Antibody mutants against a Bacteroidota response regulatory domain

The target is a response regulatory domain-containing protein from Bacteroidota, and the sequence shown may be a single domain of it. The binding site combines a strand, nearby loops and flanking helices that carry both hydrophobic and charged side chains.

Target sequence: METGTAQQRITLAFINDNSPILDLNCDNLVASGLEVLFRSENIEDGLSQLSALKELPKVCIIDLDFYNKNVLVQLQKLRTQYPTIKLIAHSDIDTEKTVKSLLEIGFAGYLLIGSDADDFRKAIEVATK

Starting antibody Fv: VH: QVQLVQSGAEVKKPGSSVKVSCKASGYTSSLYNISWVRQAPGQGLEYLGIIRLILDKTNYNEKFKGRVTITADKSTSTAYMELSSLRSEDTAVYYCARQRNPFFFGSNPDFVWGQGTMVTVSS VL: DVVMTQSPLSLPVTLGQPASISCRSSQSLLYGRYSPFLYWFQQRPGQSPRRLIYEGSKRFSGVPDRFSGSGSGTDFTLKISRVEAEDVGVYYCMQSLELPYTFGQGTKLEIK

HC and LC mark the antibody's heavy and light chains, each numbered sequentially rather than by an antibody scheme. All structures and outcomes here are computed predictions, and none has been tested experimentally.

1. What does HC Ile54Asp, in CDR-H2, do to the starting design? The mutant ranks lower, so the start remains the running best. The isoleucine rests against target Val99 and Leu103, whereas with aspartate the complex cannot be modelled reliably. A charged carboxylate probably suits this hydrophobic patch poorly.

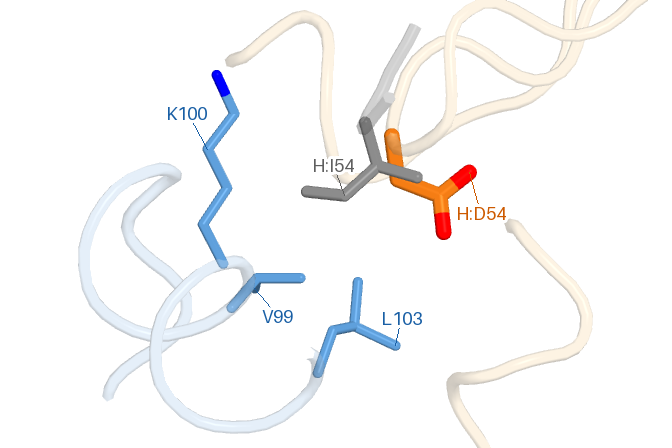
HC Ile54Asp is shown with the old side chain in gray, the new one in orange, and target Val99, Lys100 and Leu103 in blue. Only one of the repeated predictions is pictured each time, with dashes for its possible hydrogen bonds; only those that persist from model to model count as bonds in the text.

2. How does HC Tyr27Asn, in CDR-H1, fare? It is predicted to destabilize the complex and is dropped. The tyrosine has no consistent target contact, yet the mutant's placement is uncertain. Contacts do not explain this, though the ring may support the loop's shape.

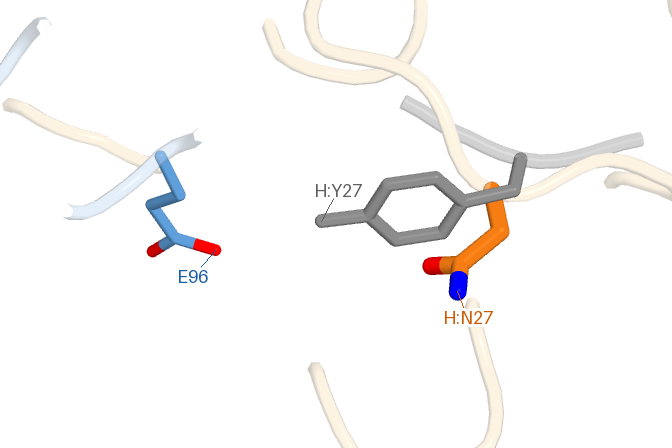
HC Tyr27Asn is overlaid on the earlier pose, with target Glu96.

3. What follows from combining HC Gly106Leu in CDR-H3 with LC Pro36Asn/Leu38Phe in CDR-L1? The mutant ranks lower and is set aside. The glycine only grazes target Leu112, Ser115 and Asp119, and neither original LC residue steadily meets the target. The mutant has no dependable binding arrangement. Leucine might crowd the space around the former glycine, but no single mutation can be blamed.

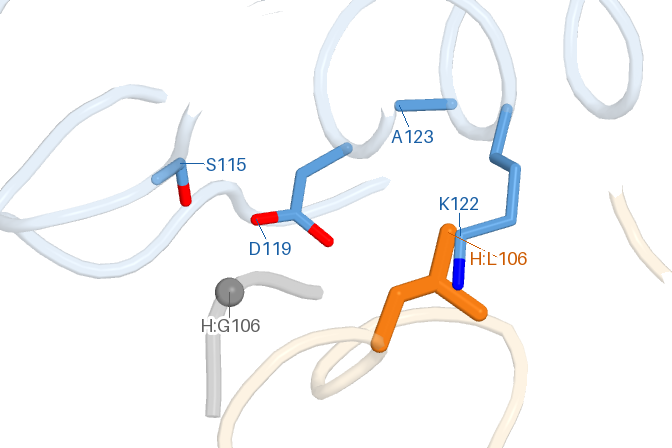
HC Gly106Leu is overlaid on the earlier pose, near target Ser115, Asp119, Lys122 and Ala123.

4. How does HC Arg52Ile in CDR-H2 perform together with LC Arg33Glu/Ser35Asn in CDR-L1? This mutant ranks higher and becomes the running best. HC position 52 has no steady target contact before or after. LC position 33 trades a backbone hydrogen bond to target Glu125 for a glancing contact, and LC position 35 loses its faint touch on target Lys122. Meanwhile, LC Tyr31 gains packing against target Glu125. These shifts offer no clear explanation, and all three mutations are carried forward without individual credit.

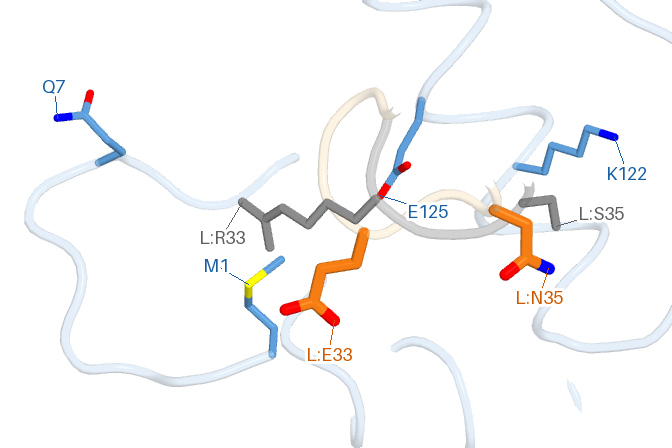
LC Arg33Glu/Ser35Asn is shown with target residues including Lys122 and Glu125.

5. What is the effect of HC Phe105Val, in CDR-H3? It is predicted to destabilize the complex greatly and is discarded. The phenylalanine lies against target Leu111, Lys122, Ala123 and Val126, while its backbone hydrogen-bonds to the backbone of target Tyr110 and Leu112. Valine yields no trustworthy model, plausibly because it is too short to fill the space between strand and helix.

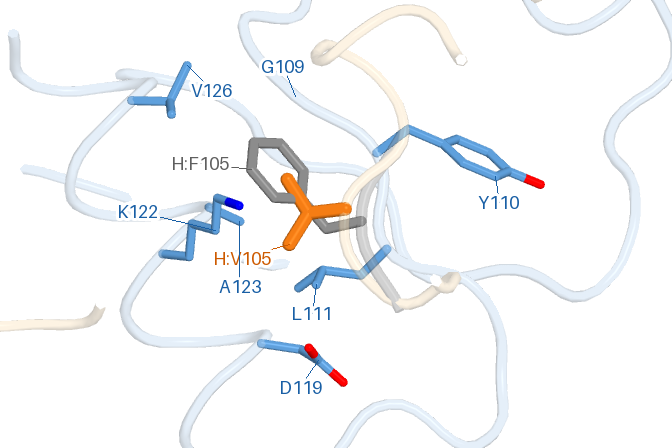
HC Phe105Val is shown among target Tyr110, Leu111, Lys122, Ala123 and Val126.

6. Where does LC Tyr34Gln, in CDR-L1, rank? It comes out about level with the running best and is not kept. Tyrosine's packing against target Glu125 gives way to a marginal contact with target Arg121, suggesting that the ring adds little in this design.

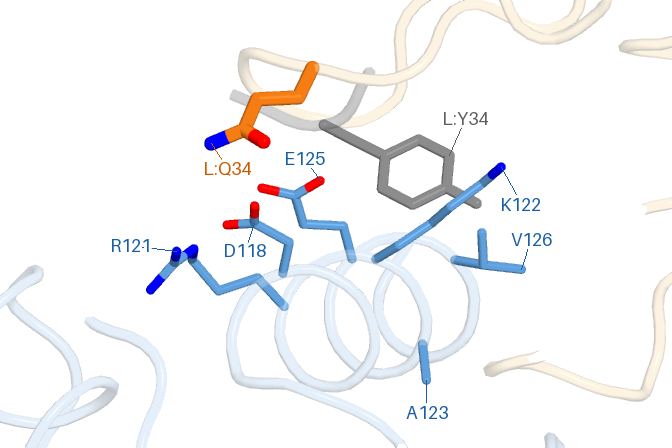
LC Tyr34Gln is shown near target Arg121, Lys122 and Glu125.

7. What happens with LC Tyr31Lys, in the same loop? The ranking is essentially unchanged, and tyrosine stays. It contacts target Glu125 and Lys129 and hydrogen-bonds to the latter's backbone. Lysine keeps only the packing with target Lys129, while HC Leu31 gains contact with target Val99, so gains and losses may balance.

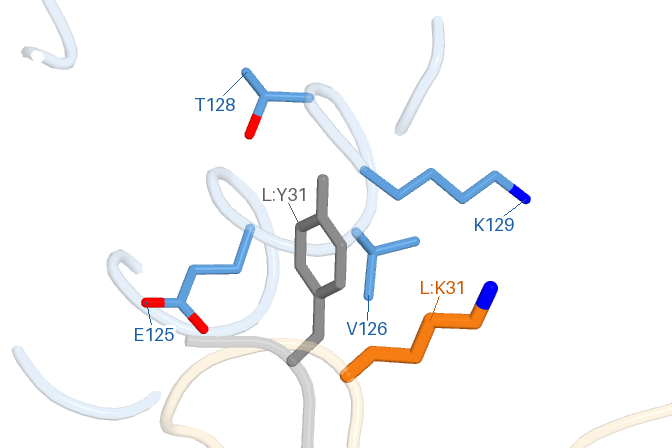
LC Tyr31Lys is shown with target Glu125, Val126, Thr128 and Lys129.

8. How does HC Ile54Asp fare on the current running best? It ranks far lower and is dropped. Isoleucine again covers target Val99 and Leu103, and the aspartate mutant again cannot be placed with confidence. The likely cost is stripping water from a charge against a nonpolar surface.

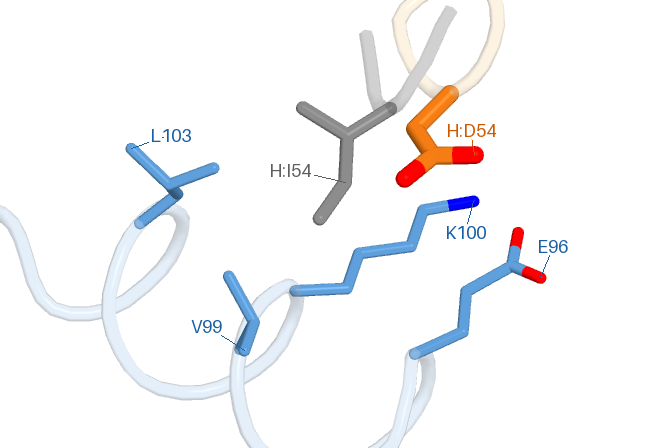
HC Ile54Asp is overlaid on the earlier pose, beside target Glu96, Val99, Lys100 and Leu103.

9. What does HC Ile54Thr do? It is predicted to destabilize the complex, so isoleucine remains. Threonine still reaches target Val99 but loses Leu103, and LC Tyr31 stops packing against target Glu125. Threonine is branched like isoleucine but smaller and more polar. Together with the aspartate results, this suggests a need for a hydrophobic side chain that spans the patch.

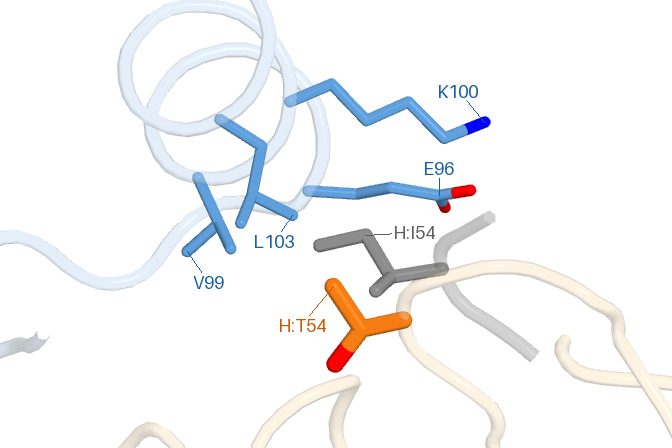
HC Ile54Thr is shown beside target Glu96, Val99, Lys100 and Leu103.

10. How does HC Phe103Asn, in CDR-H3, compare with the running best? It ranks far lower and is not adopted. The phenylalanine nestles among target Val99, Leu103, Phe107, Ala108, Gly109 and Tyr110, with a main-chain hydrogen bond to the Tyr110 backbone. No reliable arrangement emerges with asparagine, whose small polar amide probably cannot replace that broad nonpolar contact.

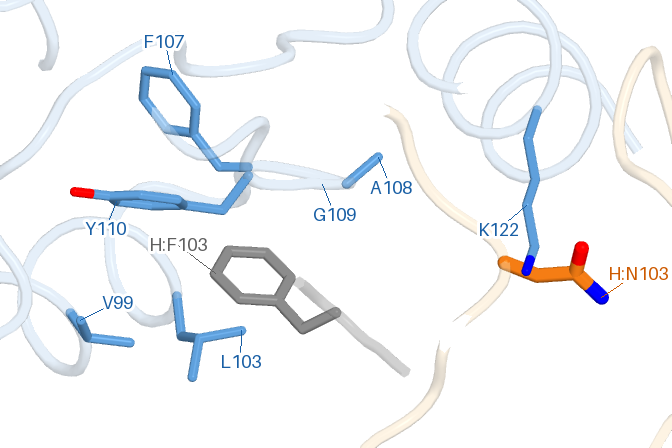
HC Phe103Asn is overlaid on the earlier pose, among target Val99, Leu103, Phe107 and Tyr110.

11. What comes of LC Phe37Tyr, in CDR-L1? It is predicted to stabilize the complex and joins the running best. Either ring merely brushes target Val126, and LC Tyr31 loses its packing against target Glu125. The added hydroxyl forms no modelled bond to the target, so the contacts leave the gain unexplained.

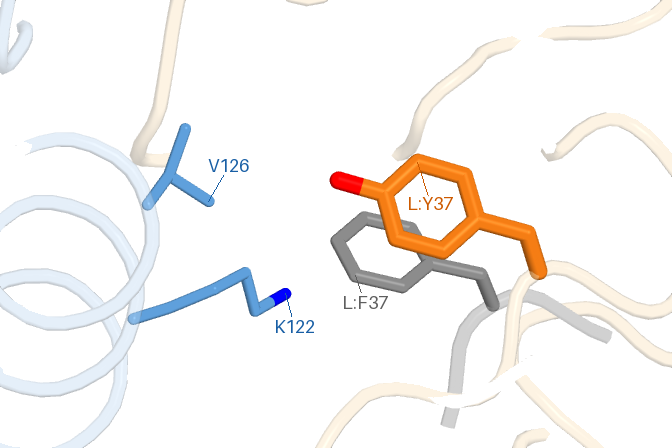
LC Phe37Tyr is shown with target Lys122 and Val126.

12. Where does HC Ser29Phe, in CDR-H1, rank? It ranks about the same and is left out. Neither side chain consistently reaches the target. Neighbouring HC Ser30 gains a hydrogen bond to target Glu96, with no evident overall benefit.

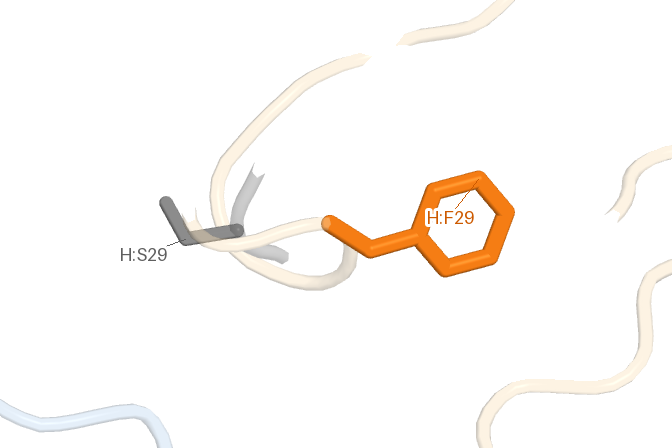
HC Ser29Phe is shown, with no target residue near enough to draw.

13. What is the effect of LC Pro36Ile, in CDR-L1? The mutant ranks far higher and becomes the running best. Neither residue has a steady target contact, but the surroundings change. LC Tyr34 now packs against target Arg121, LC Asn35 hydrogen-bonds to the backbone of target Lys122, and HC Ser30 hydrogen-bonds to target Glu96. LC Tyr31 loses its packing with target Val126. Exchanging rigid proline for isoleucine may let the loop settle better against the helix. Other replacements need not do so: asparagine here was part of lower-ranking mutant 3.

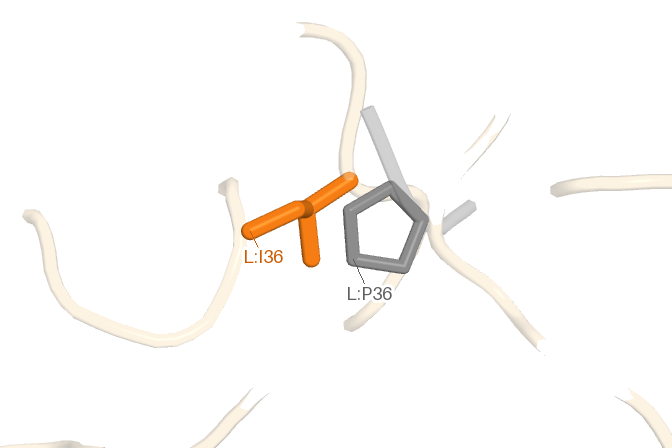
LC Pro36Ile is shown, with no target residue close enough to appear.

14. How does LC Tyr34Ala fare? Predicted stability is about unchanged, and tyrosine is retained. Alanine keeps the backbone hydrogen bond to target Glu125 and the packing with Arg121, while its other packing shifts from target Glu125 to Lys122. LC Glu33 also comes near the like-charged target Glu125. The aromatic ring appears dispensable.

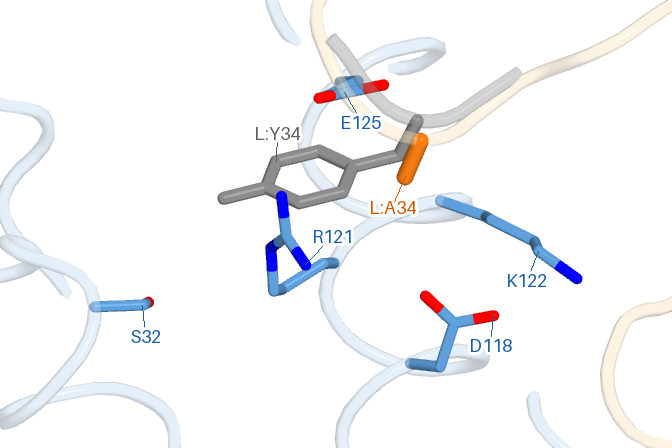
LC Tyr34Ala is shown near target Arg121, Lys122 and Glu125.

15. What does LC Tyr34Gln do on the current running best? It ranks lower and is dropped. Glutamine preserves the packing and backbone hydrogen bond with target Glu125 but loses target Arg121, which both tyrosine and alanine contact. That may explain the difference from mutant 6, where tyrosine had no such packing to lose.

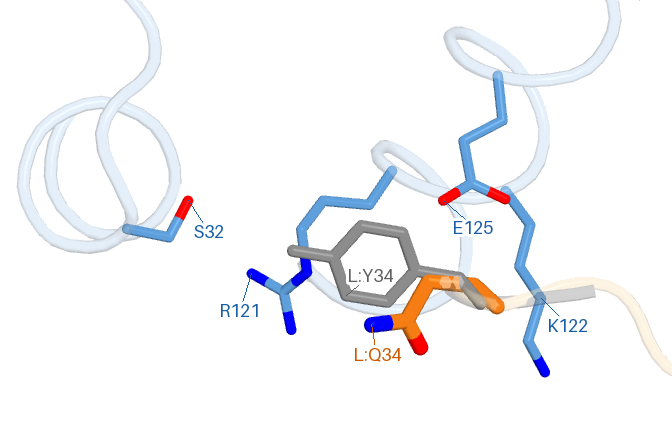
LC Tyr34Gln is shown with target Ser32, Arg121, Lys122 and Glu125.

The best design overall is mutant 13, which ranks far higher than the start and has a confidently modelled interface. It carries HC Arg52Ile and LC Arg33Glu/Ser35Asn/Pro36Ile/Phe37Tyr.

Final sequence: VH: QVQLVQSGAEVKKPGSSVKVSCKASGYTSSLYNISWVRQAPGQGLEYLGIIILILDKTNYNEKFKGRVTITADKSTSTAYMELSSLRSEDTAVYYCARQRNPFFFGSNPDFVWGQGTMVTVSS VL: DVVMTQSPLSLPVTLGQPASISCRSSQSLLYGEYNIYLYWFQQRPGQSPRRLIYEGSKRFSGVPDRFSGSGSGTDFTLKISRVEAEDVGVYYCMQSLELPYTFGQGTKLEIK

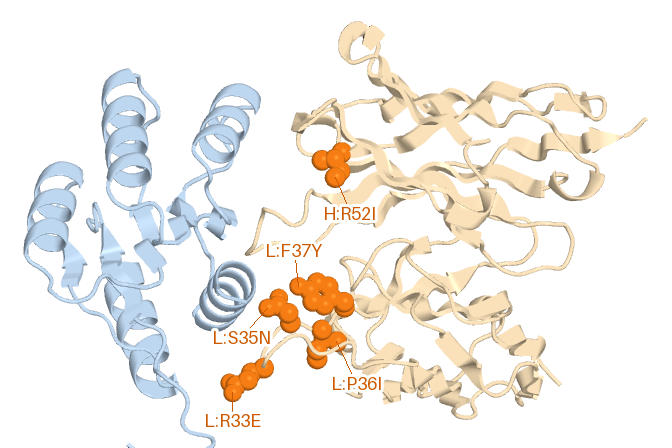
The whole final complex is shown with the target in pale blue, the antibody in pale orange, and side chains that differ from the start as orange spheres.

For this target, the predictions favor a hydrophobic core supplied by the heavy chain. Large aromatic side chains at HC 103 and 105 pack beside the target strand while their backbones pair with it, and a nonpolar residue such as isoleucine at HC 54 covers target Val99 and Leu103. HC Phe104 adds packing, and salt bridges join HC Lys74 to target Glu96 and LC Glu55 to target Lys122, though no mutant tests these.

In CDR-L1, the predictions favor LC Ile36 and Tyr37, apparently through indirect effects, with LC Asn35 hydrogen-bonding to the target helix. LC 31 tolerates lysine in the design tested, and LC 34 accepts tyrosine or alanine. They disfavor aspartate or threonine at HC 54, smaller replacements for HC Phe103 and Phe105, asparagine at HC 27, and glutamine at LC 34 once the loop packs against target Arg121.